User: What surface does this minibinder cover on its target, a Uma2 family endonuclease from Rhodospirillales?

Target: MAEPATPDGTPMDRAAFHAWCRSHGGRYERLAGRLVAMAPERRAHVRAKQALWLALRTALAAQGSPCEALVDGLTVEAGADTDFVPDVLIDCGPAAPGDIAAARPVVVAEVLSPGSRGVDTGYKLAGYAGVDSIAHYLIVDPDRPRLIHHARAEGGTWRTALVTGGRLWLDPPGVSLDVDALYA

Starting binder: MLSEEKREEDLERARKALSTILENYGIKPTIRLEYIDSEEIIDEETGEPIYEVYSIVYANGEVVFAGKARIKGKSLTFDSDDDLEILNKFR

This is the structural model for those sequences.
């Protein structure tokens, strides 16, 4: 797909994106060089990402893991033209308080929105798959116990599962997610 | 060896799961699944049986996936070397 361009015919680069975010209210992603404002979220969406974050944070702490679970805010740099802001992520890289991007994202999760557009969701899948450190991409339905799990396989392909309960093993970073409890 | 009722129930669950995944990506598939007659596999961690099916997924008149899938408890997993060709369609 030819990438959309700024008014001068070039995509907005990452530095321009960061400057935009610093000077404007709201939260943004950069998709193929274009700004996308993040929409307001339903209470169910907010609850689901908070529950997922808490479950992952708790599991990491129980393991004594150096990795950090984060909710909102940090970007994942997906190639030169794209910056996502996942609902939840696990970052296993070196971190500093001034960071605005994940250093080594290992798990990323998006909470499904009603009416999600197939093009946008496919673009995110391709983008996250291109970030070599990401081993797991989760798509969480906030309204019913359904989770799509994409796990990185050898050769740059992915193994895909629909999970409706039970425990889900995420390695790396070596944590177990209790899907039943997530939806309880 | 599964009862015919259990096999049909598992196939319908698998078809719905695969349709759910594909529709998440904007694909409206026609899905054909068949059981592979094989020995029952038990997941050592959960004690749950694992069943294999062969799947063929059509979209826009073309096969977009053909391969084995596994049913384990409440999960459907695509376990092939080129795991779900659908992922490659988004590149």
């Amino acid at each position: 797909m030819a990438e959309p361009a700024t008014p001068d015919g070039t995509p907005m680069d990452r530095a321009a994106f960061h400057a935009w975010c610093r000077s404007h209210g709201g939260r943004y992603e950069r998709l193929a060089g274009r700004l996308v404002a993040m929409a307001p979220e339903r209470r169910a969406h907010v609850r689901a990402k908070q529950a997922l974050w808490l479950a992952l944070r708790t599991a990491l702490a129980a393991q004594g893991s150096p990795c950090e679970a984060l909710v909102d805010g940090l970007t994942v740099e997906a190639g030169a033209d794209t910056d996502f802001v996942p609902d939840v992520l696990i970052d296993c890289g070196p971190a500093a308080p001034g960071d605005i991007a994940a250093a080594r994202p290992v798990v990323v999760a998006e909470v499904l929105s009603p009416g999600s557009r197939g093009v946008d969701t496919g673009y995110k899948l391709a983008g996250y798959a291109g970030v070599d450190s990401i081993a797991h991409y989760l798509i969480v339905d906030p309204d019913r116990p359904r989770l799509i799990h994409h796990a990185r396989a050898e050769g740059g392909t992915w193994r895909t599962a629909l999970v409706t309960g039970g425990r889900l093993w995420l390695d790396p970073p070596g944590v177990s997610l209790d899907v039943d409890a997530l939806y309880a | 060896m599964l009862s015919e009722e259990k096999r049909e129930e598992d196939l319908e669950r698998a078809r719905k799961a695969l349709s759910t995944i594909l529709e998440n990506y904007g694909i409206k598939p026609t899905i054909r699944l068949e059981y592979i007659d094989s020995e029952e596999i038990i997941d050592e961690e959960t004690g749950e049986p694992i069943y294999e099916v062969y799947s063929i997924v059509y979209a826009n008149g073309e096969v977009v996936f053909a391969g084995k899938a596994r049913i384990k408890g409440k999960s459907l997993t695509f376990d092939s070397d080129d795991d779900l060709e659908i992922l490659n369609k988004f590149r």

Reply: It covers the target strand from Trp158 to Leu162 and a neighbouring patch around Ile148 and His150. The binder's fourth strand pairs with that strand, its first helix lies across the patch, and its second helix sits alongside. All structures and binding effects here are predictions, not experimental findings.

User: Would A17K hurt how this binder sticks to the target?

Reply: Yes, it's predicted to hurt. Ala17, in the binder's first helix, rests against target Leu162, where a long, charged lysine probably fits poorly. The variant has no reliable pose to confirm this.

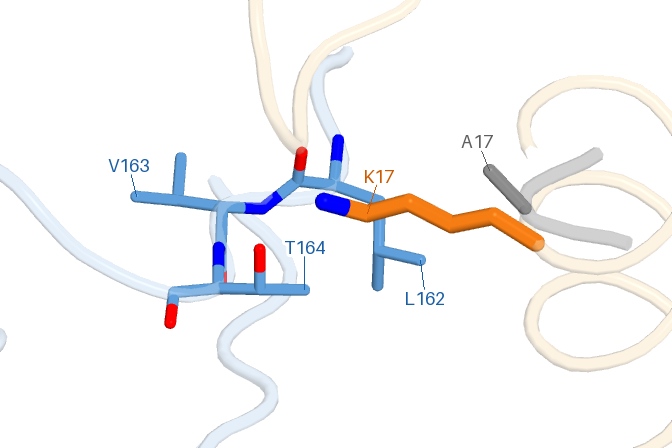
A17K overlaid on the earlier pose, with the old side chain gray, the new one orange, and target Leu162, Val163 and Thr164 blue. Only one of the repeated predictions is pictured each time, with dashes for its possible hydrogen bonds; the text follows the consensus of the predictions, so the two can differ.

User: What is the expected outcome of F78L with D83A?

Reply: Probably unchanged binding. The binder's fourth-strand Phe78 and second-helix Asp83 both contact target Thr160. The new contacts are uncertain, and the replacements could be individually harmless or cancel out.

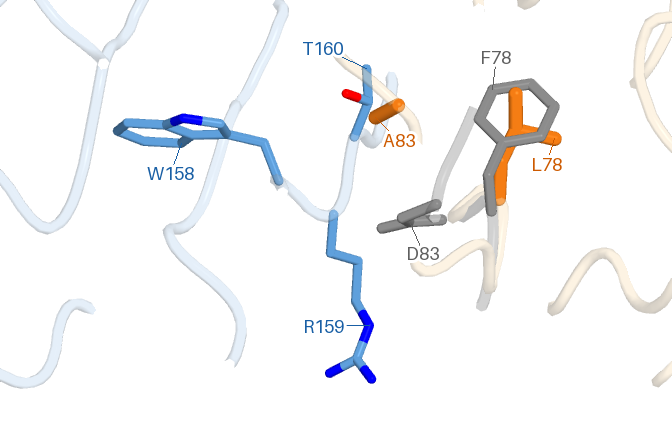
F78L and D83A overlaid on the earlier pose, beside target Trp158, Arg159 and Thr160.

User: Where does L76Q with F78Q land relative to the current lead?

Reply: Below it, in the predictions. Binder Leu76 and Phe78 pair through their backbones with target Leu162 and Thr160. Polar glutamines may support that strand less well, though their placement is unclear and neither can be blamed alone.

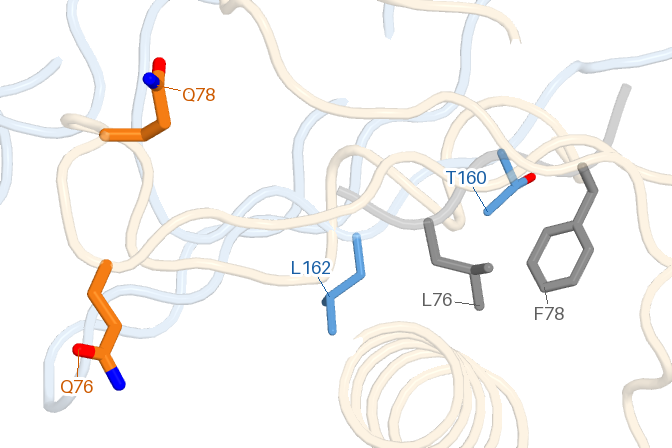
L76Q and F78Q overlaid on the earlier pose, beside target Thr160 and Leu162.

User: Does I21M with G26Q undermine what the current lead does well?

Reply: Yes, it's predicted to. Binder Ile21 nestles among target Ile148, Thr160 and Leu162, while Gly26, in a binder loop, only grazes target Gly118. Without a dependable pose, either replacement could be responsible.

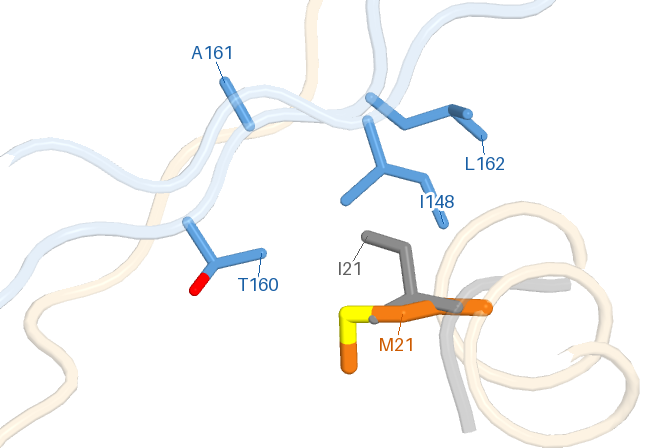
I21M beside target Ile148, Thr160 and Leu162.

User: What's the likely effect of I21F?

Reply: Likely a loss in binding. The ring's position is uncertain, but the space that holds the binder's compact, branched isoleucine may be too tight for it.

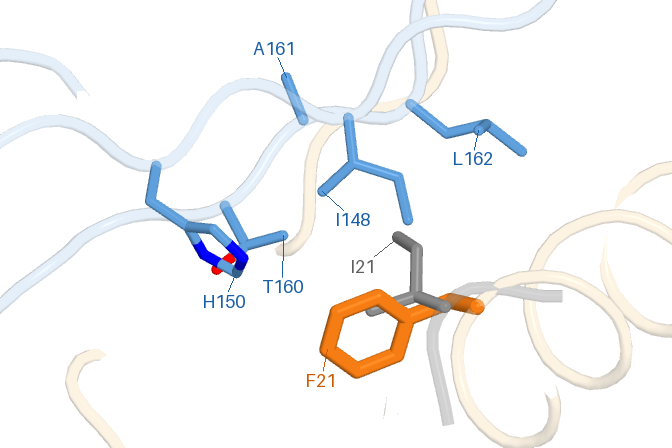
I21F beside target Ile148, His150, Thr160 and Leu162.

User: Does K74E make the association less stable?

Reply: No, predicted stability is about the same. Lys74, in a binder loop, forms backbone hydrogen bonds with target Thr164. Glutamate only brushes that residue, and the strand pairing of binder Leu76 and Phe78 disappears. These losses don't explain the even result.

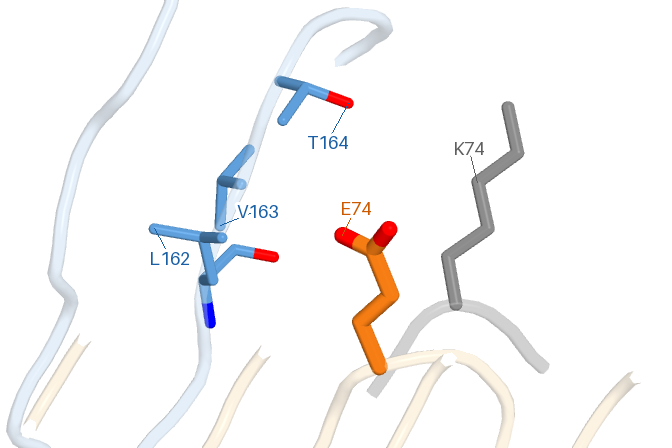
K74E beside target Leu162, Val163 and Thr164, with the old binder overlaid on the new pose.

User: Would F78Q with D83E hurt binding?

Reply: Yes, it's predicted to hurt. The binder loses the ring lying against target Thr160 and lengthens the acidic side chain near target Arg159. No trustworthy pose emerges, but both variants carrying F78Q fall behind, making it a suspect.

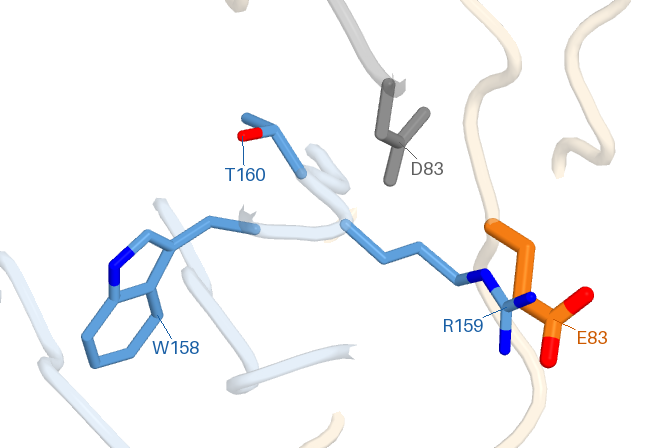
D83E overlaid on the earlier pose, beside target Trp158, Arg159 and Thr160.

User: What is the expected outcome of F78R?

Reply: Probably diminished binding, so the starting design remains the current lead. Arginine's contacts are unresolved, but a charged group plausibly substitutes poorly for a nonpolar ring against target Thr160.

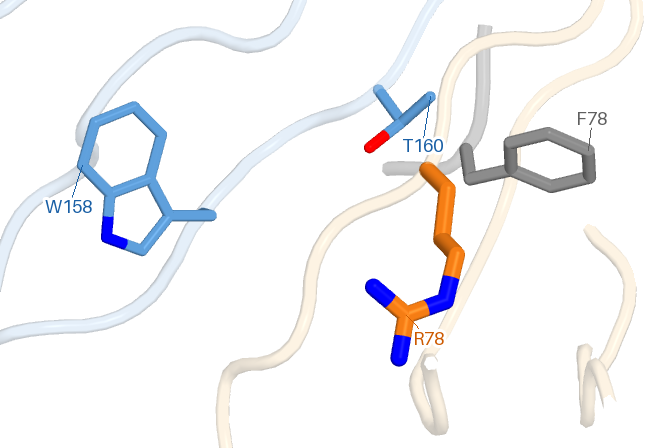
F78R beside target Trp158 and Thr160.

User: Where does the D83W variant land?

Reply: Far above the current lead in predicted binding, and it takes over. Binder Asp83 touches target Trp158 and Arg159 and hydrogen-bonds to the Thr160 backbone. Tryptophan lies against target Trp158 and Thr160 while still hydrogen-bonding to the latter. Its broad ring probably buries more nonpolar surface.

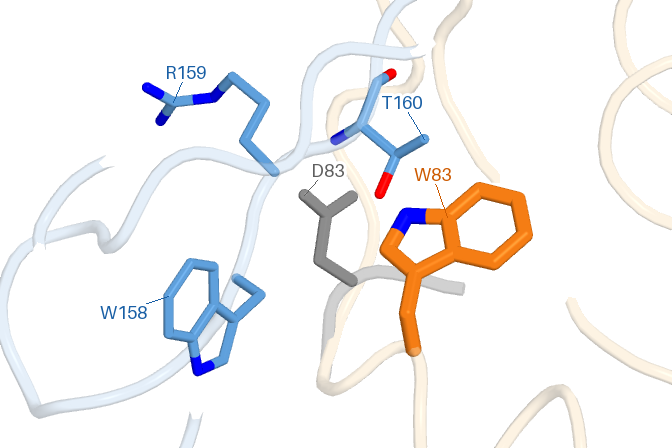
D83W beside target Trp158, Arg159 and Thr160, with the old binder overlaid on the new pose.

User: Does K74N undermine this new lead?

Reply: Yes, the predicted loss is large. Asparagine keeps the backbone pairing with target Thr164 and still touches Gly165, but loses lysine's other bonding and packing with Thr164. Since K74E gives up more in the starting design without apparent cost, the contacts don't fully explain this.

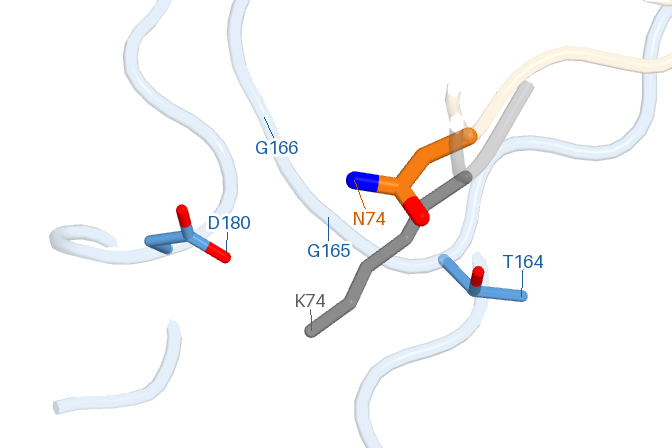
K74N beside target Thr164, Gly165, Gly166 and Asp180.

User: What's the likely effect of N24F with F78H?

Reply: Likely a loss in binding. In the binder's first helix, Phe24 gives up asparagine's backbone hydrogen bond to target Thr121 but reaches beyond target Ile139 and Ile148 to Leu112, Asp141, Arg146 and Leu147. Binder His78 keeps its strand pairing, so the contacts offer no clear cause.

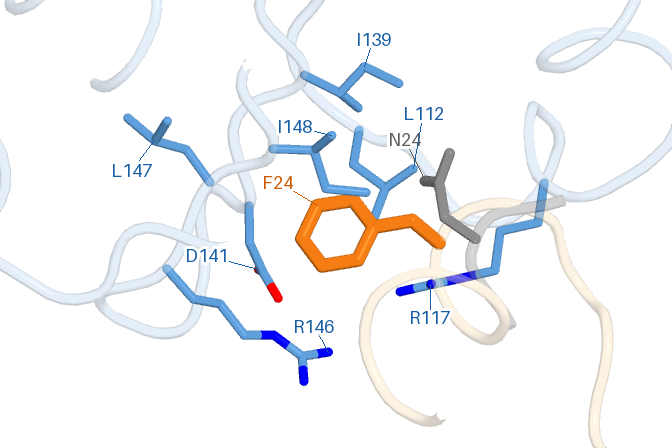
N24F beside target Leu112, Ile139, Arg146 and Ile148.

User: Does F78H alone make the association less stable?

Reply: Yes, it's predicted to be much less stable. Pairing with target Thr160 persists, but binder Lys74 loses its hold on target Thr164. The more polar ring may unsettle the binder's strand and adjoining loop. The milder loss in the previous variant suggests that N24F partly compensates.

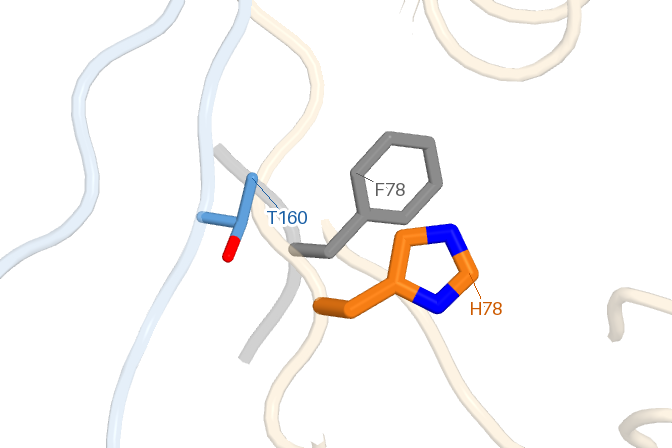
F78H beside target Thr160.

User: Would N24M hurt binding?

Reply: No, it's actually predicted to help, and it joins D83W in the current lead. Methionine trades the bond to target Thr121 for wider packing, adding target Leu112, Arg146 and Leu147 to Ile139 and Ile148. This largely nonpolar patch probably suits it better than asparagine. Nearby, binder Glu23 gains a salt bridge to target Arg146, and binder Tyr25 exchanges target Leu125 for Gly118 and Ile139.

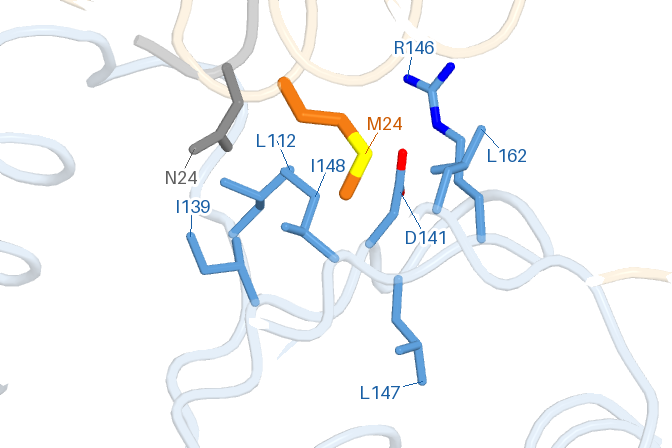
N24M beside target Leu112, Ile139, Arg146, Leu147 and Ile148.

User: What is the expected outcome of S75I with L76V?

Reply: Probably improved binding, and both are carried forward. On the binder's fourth strand, Ser75 only skims the target, whereas Ile75 settles against target Val163. Binder Val76 keeps the backbone pairing with target Leu162. Both new residues are beta-branched, which generally favors strands, but their contributions can't be separated.

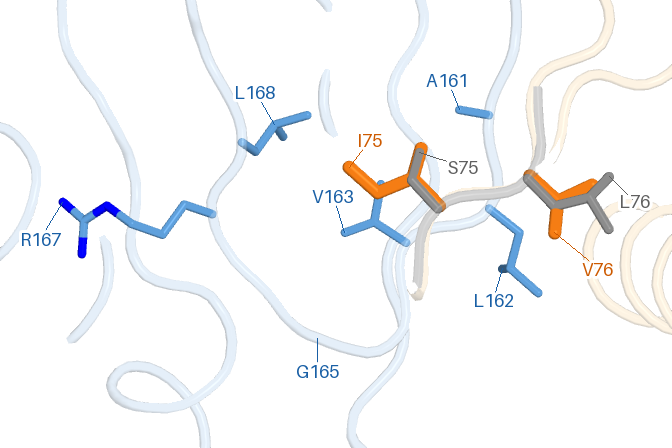
S75I and L76V beside target Ala161, Leu162 and Val163.

User: Where does T20I with W83I land?

Reply: On par, as predicted, so the current lead stays. Binder Ile20 touches target Arg146 and Leu162 just as threonine does. Binder Ile83 still meets target Thr160, but lacks the hydrogen bond and target His150 contact that tryptophan now makes. A new salt bridge from binder Asp79 to target Arg159, and hydrogen bonds from binder Ser80 to target Trp158, may compensate.

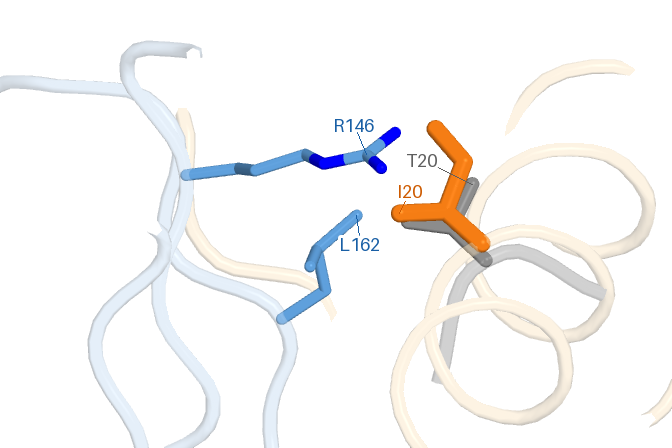
T20I beside target Arg146 and Leu162.

User: Does E23K undermine the current lead?

Reply: No, it's predicted to keep pace, though it isn't adopted. Binder Glu23's salt bridge to target Arg146 disappears, and lysine finds no lasting partner, suggesting the bridge adds little. Binder Arg70 also stops crowding the like-charged target Arg159, which could offset a loss.

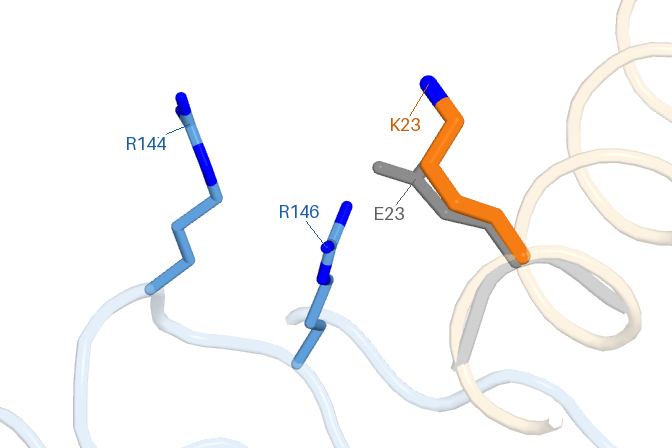
E23K beside target Arg144 and Arg146.

User: Which design is best overall?

Reply: The one carrying N24M, S75I, L76V and D83W. Its predicted binding is far better than the start's, and its interface is modelled with confidence.

Final binder: MLSEEKREEDLERARKALSTILEMYGIKPTIRLEYIDSEEIIDEETGEPIYEVYSIVYANGEVVFAGKARIKGKIVTFDSDDWLEILNKFR

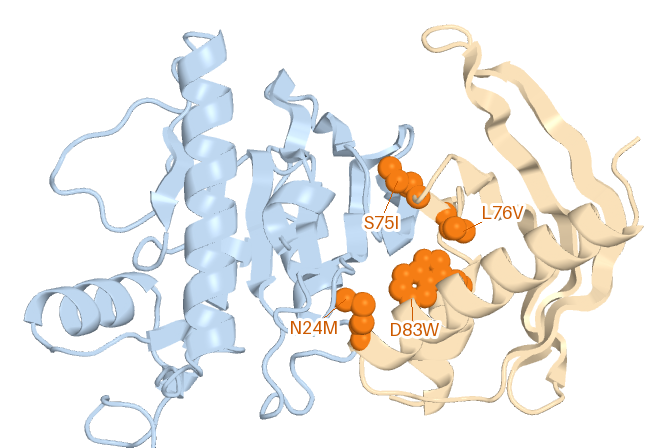
The final complex, with the target pale blue, the binder pale orange, and side chains that differ from the start as orange spheres.

User: What does this target want from a binder?

Reply: The predictions favor backbone pairing from binder positions 74, 76 and 78 to target Thr164, Leu162 and Thr160, surrounded by nonpolar packing. Along that stretch of the binder, they favor lysine at 74, isoleucine and valine together at 75 and 76, and phenylalanine at 78. In its helices, they favor small alanine at 17, isoleucine at 21, nonpolar methionine at 24 and a substantial hydrophobic residue at 83, either tryptophan or, alongside T20I, isoleucine. Binder Tyr25 hydrogen-bonds to target His150, but no variant tests it.

The predictions argue against lysine at binder position 17, phenylalanine at 21, asparagine at 74, and polar or charged side chains at 78, while the salt bridge from position 23 appears optional.